# Designing an antibody Fv against a Caulobacter DUF2188 protein

The target is a DUF2188 domain-containing protein from Caulobacter: MNKSLGERIVITVCRNEGLWAAEEAGVYFGASADKDIAKASAAKRARERMGQGHTCQIRISGEHGFAI

The starting Fv, numbered sequentially along each chain: VH: EVQLVESGGGLVQPGGSLRLSCATSGFTFDDSLMSWVRQPPGKALEWLGFIRQGVMGGTTEYSASVKGRFSISRDNSQSILYLQMNTLRAEDSATYYCARERFSINALKYWGQGTSVTVSS VL: DIVMTQSPSSLAVSAGEKVTMSCKSSQSLFASAVGQNLLAWYQQKPGQSPKLLIYWASTRLSGVPDRFTGSGSGTDFTLTINGVQAEDLAVYYCKQNPRLMTFGGGTKLELK

In silico complex, binder last:
């Protein structure tokens, strides 16, 4: 594993404890029974981080991810 | 019903190594973020690191105090969390806890009873 | 890293009194992705493992008595025990979550 993502932010949507949530650097957010709500939360977060000058990748557990 | 049980503590010489285990039950271990936390006698709690669930690649993060000397691993088939401690020092003497974060509250909700490590100097 | 500073380091009170203890962080604990301050309070009674009391700065975990109140935001947080009881004898720790995790040094509560 890289000790740095080269300033690339990875946001992962995954199942956790029977719900869907997004995770960035150990912080979970956007928890929902609805996978699309968790995916929307990840996309919103990625746009915020890109606005701060980072590149982002969204990964979705069980699917192919996509970059923003 | 959620249980976390640490084992493998004991007496070890400085410079030595020790592996701790945390046996778990009563929850789906595979999708849990797991942490190690230690407490030297009479001192404060110190978070050491966590390991992500397997669907996240089982990646780890460490506190600066143990990075490079300690490593966290998991055996999802047996529901066991491990802490490998290398190059042990007297200041590593502590009770070691495993803990499970509840992601929906961003906090360590479940704790084991702890296992004691003494590094004799 | 985020430095967590708790004060006082210890205090002694009589049963039934109100106790206030402070936790300060070197950086804001507000996580915009969550919309919450990621600060938790833990109780550790003598000889026991830590027990979660409060998460998100002010939300009591189910089963925690309402005499425990968490407050504050950003960098300044307070745990208040309104009407201390004998079973509250413990060390209380705060912990931050947004930058990995860091515990404070603890506040030891003693009864006179």
């Amino acid at each position: 594993m890289n000790k740095s993502l080269g300033e690339r932010i990875v946001i992962t949507v995954c199942r956790n404890e029977g719900l869907w949530a997004a995770e960035e650097a150990g912080v979970y957010f956007g928890a929902s029974a609805d996978k699309d709500i968790a995916k929307a939360s990840a996309a919103k977060r990625a746009r915020e981080r890109m606005g701060q000058g980072h590149t982002c990748q969204i990964r979705i557990s069980g699917e192919h991810g996509f970059a923003i | 019903e959620v249980q976390l049980v640490e084992s493998g503590g004991g007496l070890v010489q400085p410079g030595g190594s020790l592996r701790l285990s945390c046996a778990t039950s009563g929850f789906t271990f595979d999708d849990s973020l797991m942490s190690w936390v230690r407490q030297p006698p009479g001192k404060a709690l110190e978070w050491l690191g966590f390991i992500r669930q397997g669907v996240m690649g089982g990646t780890t993060e460490y506190s600066a105090s143990v990075k490079g000397r300690f490593s966290i691993s998991r055996d999802n088939s047996q529901s066991i969390l491990y802490l490998q401690m290398n190059t042990l020092r007297a200041e590593d003497s502590a009770t070691y806890y495993c803990a499970r974060e509840r992601f929906s509250i961003n906090a360590l909700k479940y704790w084991g009873q702890g296992t004691s490590v003494t590094v004799s100097s | 890293d985020i430095v967590m500073t708790q004060s006082p380091s210890s205090l002694a009170v009589s049963a039934g009194e109100k106790v206030t203890m402070s936790c300060k962080s070197s950086q804001s604990l507000f996580a915009s992705a969550v919309g919450q301050n990621l600060l938790a309070w833990y109780q550790q009674k003598p000889g026991q493992s830590p027990k979660l009391l409060i998460y998100w700065a002010s939300t009591r975990l189910s089963g925690v008595p309402d005499r425990f109140t968490g407050s504050g935001s950003g960098t300044d947080f307070t745990l208040t025990i309104n009407g201390v009881q004998a079973e509250d004898l413990a060390v209380y720790y705060c912990k931050q979550n947004p930058r990995l995790m860091t515990f404070g040094g603890g506040t030891k509560l003693e009864l006179k």

All structures and binding effects here are computed predictions, not measurements.

## 1. Heavy Met56

Heavy Met56 to Arg replaces a CDR-H2 residue lying against target strand residues Thr12, Cys14 and Glu23. The modelled interaction is essentially unchanged, so the starting design remains the baseline. Arginine finds no stable partner, but heavy Asp31 gains contact with target Arg15, perhaps compensating.

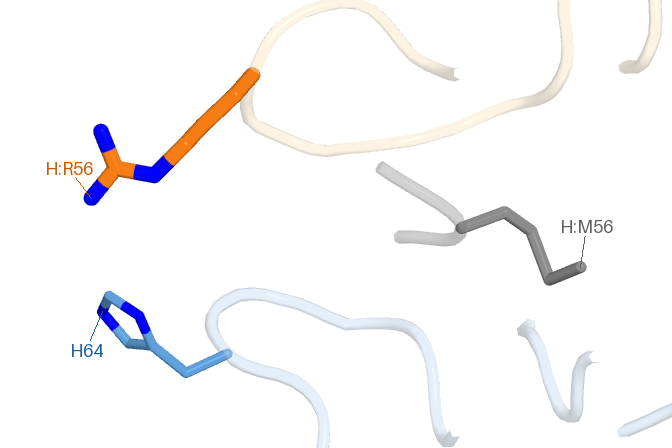
Heavy Met56 to Arg near target His64, with the old binder overlaid on the new pose (old side chain gray, new orange, target blue). In every panel, a dashed line is a polar contact in that particular model; the discussion ignores those that don't recur across predictions.

## 2. Light Ala33

In CDR-L1, light Ala33 rests against target Phe29 and helix residue Arg45. Changing it to Val scores level with the baseline and is not kept. Valine touches the same residues, so extra nonpolar bulk apparently adds little.

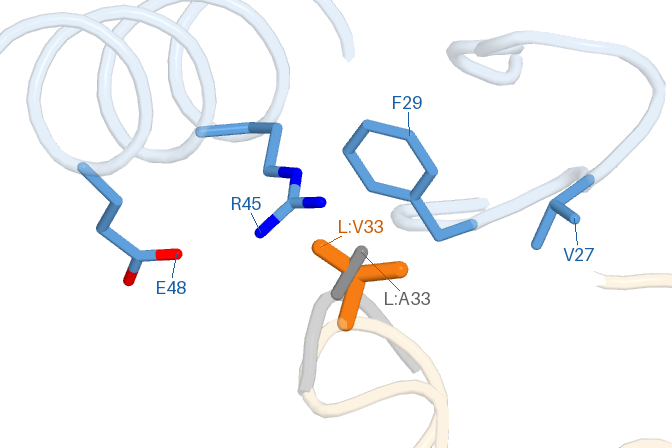
Light Ala33 to Val, with target Phe29 and Arg45.

## 3. Heavy Arg100 and Phe103

Heavy Arg100 to Ile and Phe103 to Trp alter CDR-H3. Arg100 forms a salt bridge with target Glu17, while Phe103 lies against target Asn16, Glu17, Leu19, Ala21, Tyr28 and Ala31. The variant comes out behind in the prediction. Its pose is too uncertain to separate lost charge from added bulk.

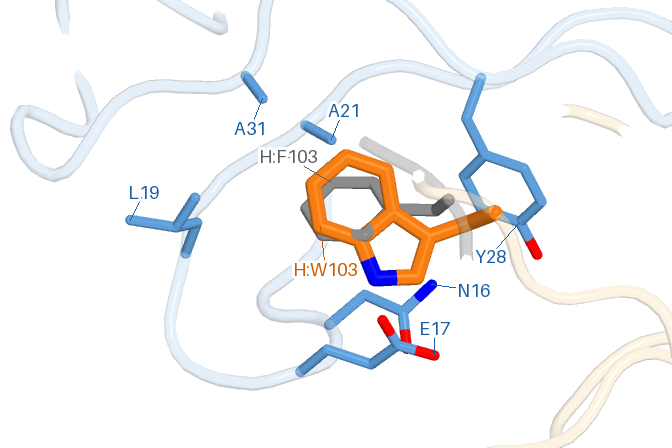
Heavy Phe103 to Trp, with target Asn16, Glu17 and Tyr28.

## 4. Heavy Gln53 and Phe103

Heavy Gln53 to Glu puts a charge on the CDR-H2 residue that hydrogen-bonds to target Tyr28, while heavy Phe103 to Leu removes the ring beside Asn16 and Tyr28. The modelled interaction gets weaker. No reliable pose emerges, and either substitution could be responsible.

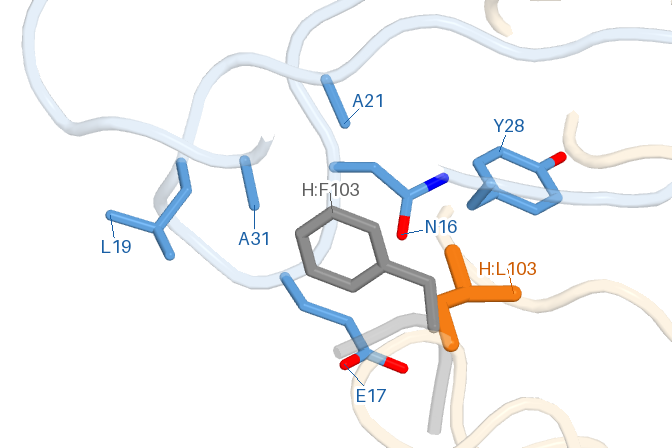
Heavy Phe103 to Leu, with target Asn16, Glu17 and Tyr28.

## 5. Heavy Arg102 and light Ala33

Heavy Arg102 to Lys changes a CDR-H3 salt-bridge partner of target Glu17, and light Ala33 to Ser adds a hydroxyl beside target Phe29 and Arg45. The pair is computed to be favorable and enters the baseline. Both positions retain their contacts, and heavy Gln53 gains a hydrogen bond to target Asn16. That bond may help, but neither substitution can be credited alone.

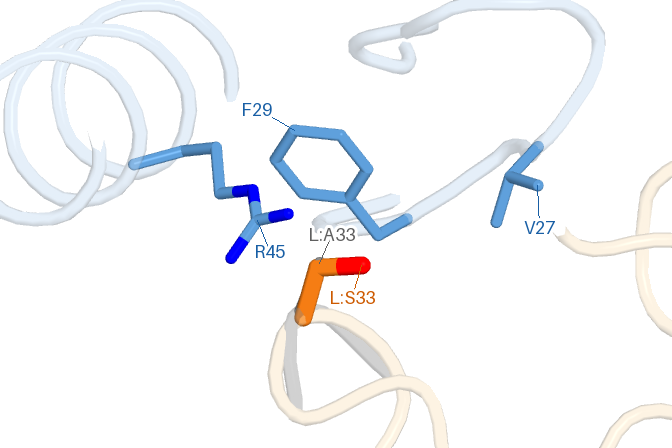
Light Ala33 to Ser, with target Phe29 and Arg45.

## 6. Heavy Arg100 and light Pro98

Heavy Arg100 to Met removes a charge paired with target Glu17, and light Pro98 to Asp changes a CDR-L3 residue grazing target Val27. This variant scores below the baseline. Methionine has no lasting contact, aspartate remains peripheral, and heavy Gln53 loses its bond to Asn16. The missing polar contacts or a looser light-chain loop could explain the decline.

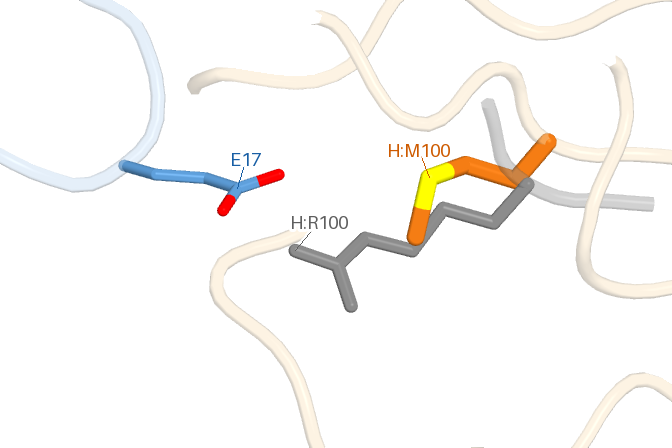
Heavy Arg100 to Met, with target Glu17.

## 7. Heavy Asp31 and Arg52

Heavy Asp31 to Glu lengthens a CDR-H1 residue now only skimming target Arg15 through Gly18. Heavy Arg52 to Tyr replaces the CDR-H2 salt-bridge partner of target Glu23. The prediction is a near tie, and the baseline stands. Glutamate pairs with Arg15 and bonds to the Glu17 and Gly18 backbone, while tyrosine hydrogen-bonds to Glu23 and the Gly26 backbone. These gains may simply offset the lost bridge.

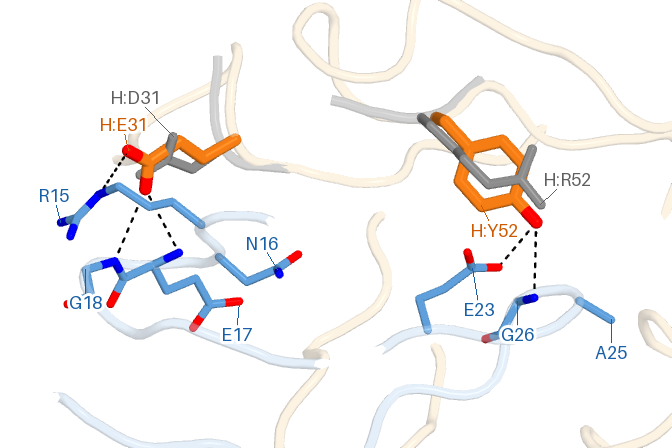
Heavy Asp31 to Glu and Arg52 to Tyr, with target Arg15, Glu17, Glu23 and Gly26.

## 8. Heavy Asp31 and light Leu100

Heavy Asp31 to Ala trims that same marginal contact with the target's Asn16 region. Light Leu100 to Phe enlarges a CDR-L3 residue just reaching target Ala25. Predicted binding holds steady, and neither is adopted. Alanine stays marginal and phenylalanine settles against Ala25, suggesting tolerant positions.

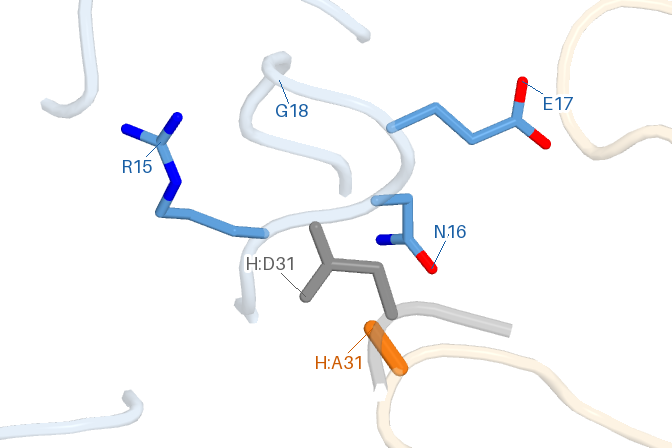
Heavy Asp31 to Ala, with target Arg15 through Gly18.

## 9. Light Val34

Light Val34 to Leu extends a CDR-L1 side chain that brushes target Val27, Tyr28 and Phe29. The substitution is computed to be unfavorable. Leucine meets Phe29 more fully, but heavy Arg52 loses close packing with target Glu23. The longer side chain may nudge the whole interface.

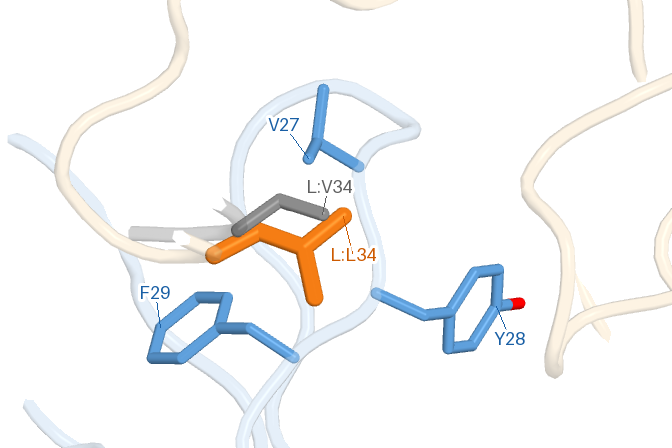
Light Val34 to Leu, with target Val27, Tyr28 and Phe29.

## 10. Heavy Phe103

Heavy Phe103 to Asn puts a small amide in place of the ring spanning target Asn16, Glu17, Leu19, Ala21, Tyr28 and Ala31. The modelled interaction gets stronger, making this the baseline. Asparagine hydrogen-bonds to Asn16, forms a backbone-mediated bond with Glu17 and still touches Tyr28, although heavy Arg100 loses its salt bridge. This partly polar patch seems to reward well-placed hydrogen bonds over broad nonpolar coverage.

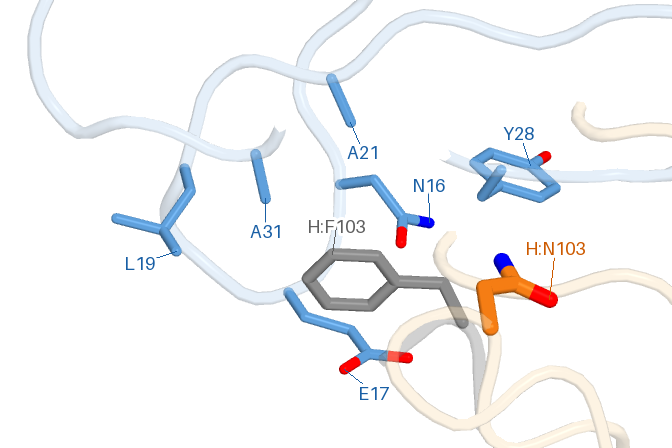
Heavy Phe103 to Asn, with target Asn16, Glu17 and Tyr28.

## 11. Heavy Met56

Heavy Met56, now covering target Thr12, Cys14, Glu23 and Tyr28, becomes Ala. The variant falls behind the baseline in the prediction. Alanine reaches only Cys14, and heavy Lys102 loses its salt bridge to target Glu17. Since arginine was tolerated earlier, length may matter here, though the contacts do not establish why.

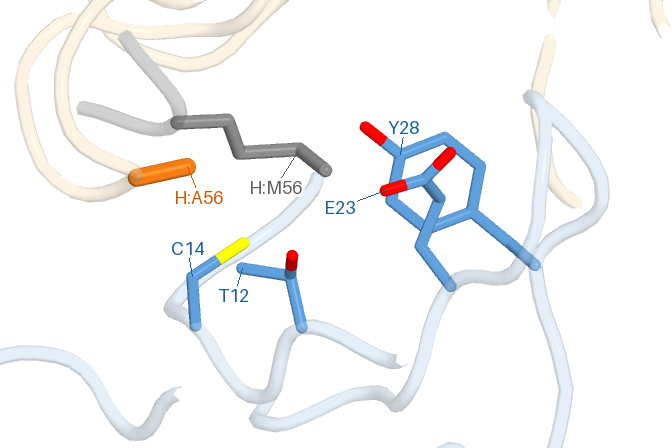
Heavy Met56 to Ala, with target Thr12, Cys14, Glu23 and Tyr28.

## 12. Heavy Arg52 and Ser104

Heavy Arg52 to Gly deletes the side chain paired with target Glu23, and heavy Ser104 to Glu replaces a CDR-H3 hydrogen-bond partner of target Glu17. Together they score below the baseline. The pose changes, leaving glycine without a consistent contact and glutamate grazing target Arg59 and Ile60. Loss of the bridge and repulsion from Glu17 are both plausible causes.

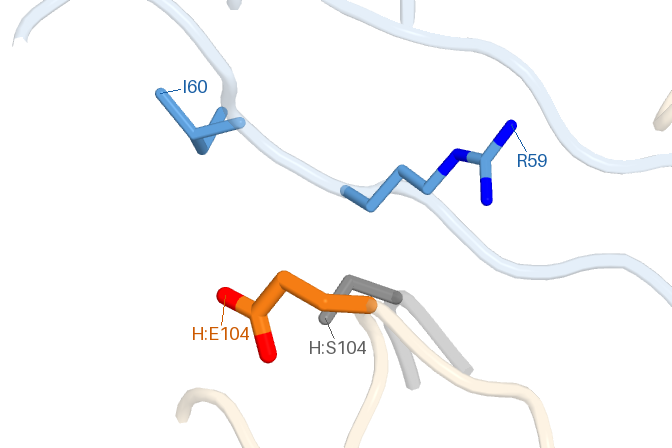
Heavy Ser104 to Glu near target Arg59 and Ile60, with the old binder overlaid on the new pose.

## 13. Heavy Gln53 and light Leu38

Heavy Gln53, hydrogen-bonded to target Asn16, Tyr28 and the Arg15 backbone, becomes Lys. Light Leu38, a CDR-L1 residue against target Val27, becomes Pro. The modelled interaction gets much weaker. Lysine keeps the bonds to Arg15 and Asn16 but loses Tyr28, proline hardly reaches Val27, and heavy Asp31 loses its hold on Asn16 and Glu17. Proline may also distort the light-chain backbone.

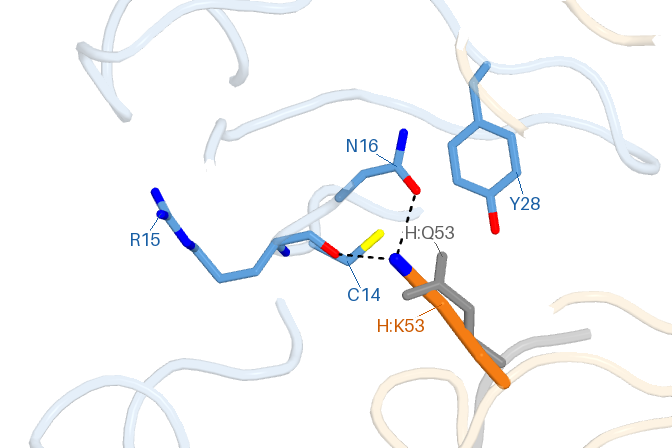
Heavy Gln53 to Lys, with target Arg15, Asn16 and Tyr28.

## 14. Heavy Asn106

Heavy Asn106 to Arg replaces the CDR-H3 residue that hydrogen-bonds to the backbone of target Tyr28. It scores far below the baseline. No dependable pose is found, but a long, charged side chain probably fits poorly where a short amide meets a strand.

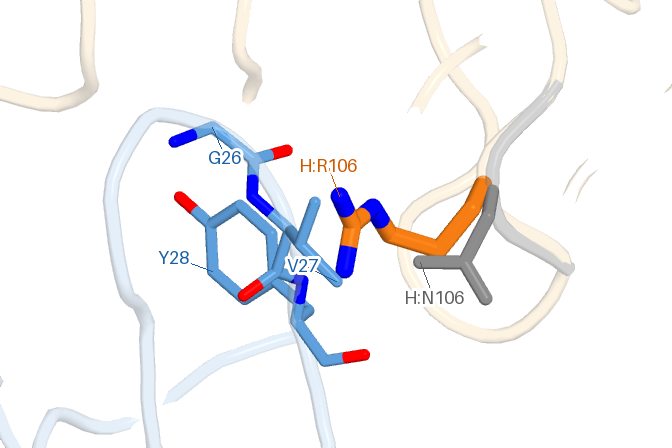
Heavy Asn106 to Arg, overlaid on the earlier pose, with target Gly26, Val27 and Tyr28.

## 15. Light Arg99

Light Arg99 to Gln neutralizes a CDR-L3 residue with no persistent target contact. The computed effect is negligible, so arginine stays. Glutamine also finds no partner, which likely explains the indifference.

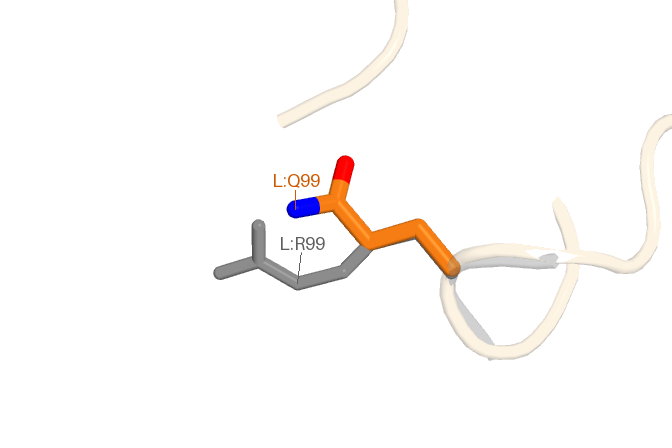
Light Arg99 to Gln, with no target residue close enough to show.

## 16. Heavy Glu101 and light Ala31

Heavy Glu101 to Gln neutralizes a CDR-H3 residue skirting target Gly26. Light Ala31 to Asp adds charge at a CDR-L1 position lacking regular target contact. The variant comes out ahead in the prediction, and both are kept. Glutamine hydrogen-bonds to the Gly26 backbone, and aspartate forms a salt bridge with target Arg45. An amide can donate a hydrogen bond where a carboxylate cannot, and an acid complements arginine, so either or both may contribute.

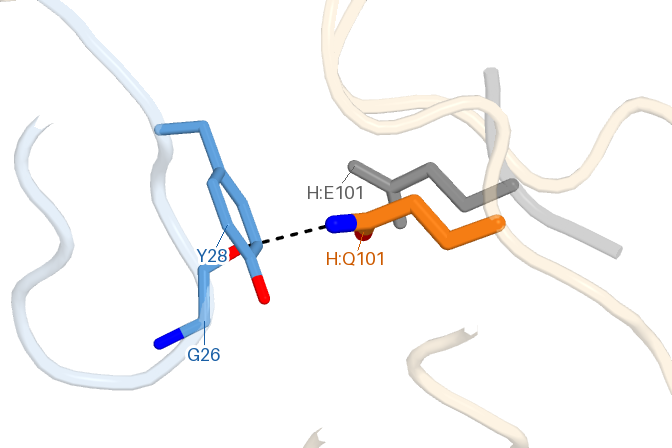
Heavy Glu101 to Gln, with target Gly26 and Tyr28.

## What the predictions favor

The best design combines heavy Gln101, Lys102 and Asn103 with light Asp31 and Ser33. It scores far above the start, with a confidently predicted interface.

Its sequence: VH: EVQLVESGGGLVQPGGSLRLSCATSGFTFDDSLMSWVRQPPGKALEWLGFIRQGVMGGTTEYSASVKGRFSISRDNSQSILYLQMNTLRAEDSATYYCARQKNSINALKYWGQGTSVTVSS VL: DIVMTQSPSSLAVSAGEKVTMSCKSSQSLFDSSVGQNLLAWYQQKPGQSPKLLIYWASTRLSGVPDRFTGSGSGTDFTLTINGVQAEDLAVYYCKQNPRLMTFGGGTKLELK

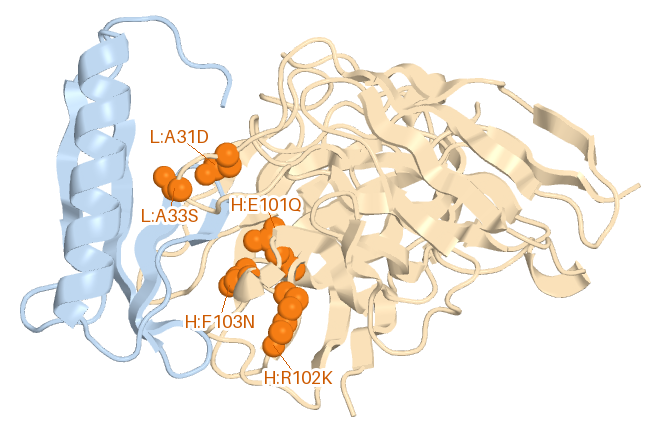
The final complex, with the target pale blue, the binder pale orange and substituted side chains as orange spheres.

The predictions favor neutral amides at heavy 53, 101, 103 and 106, hydrogen-bonding to target Asn16, Gly26 and Tyr28. The clearest single-substitution evidence supports Asn103 and Asn106.

Around these, the best model complements the target's charges. Heavy Arg52 meets Glu23, heavy Lys102 and Ser104 meet Glu17, and light Asp31 and Ser33 meet Arg45. Heavy Met56 covers target Thr12 and Cys14, while light Leu38 covers Val27. Heavy 31 and light 99 appear more forgiving.

The predictions disfavor arginine at heavy 106, alanine at heavy 56 and leucine at light 34. On evidence from paired substitutions only, they also caution against charge at heavy 53, glycine at heavy 52, an acid at heavy 104, nonpolar residues at heavy 100 and proline at light 38.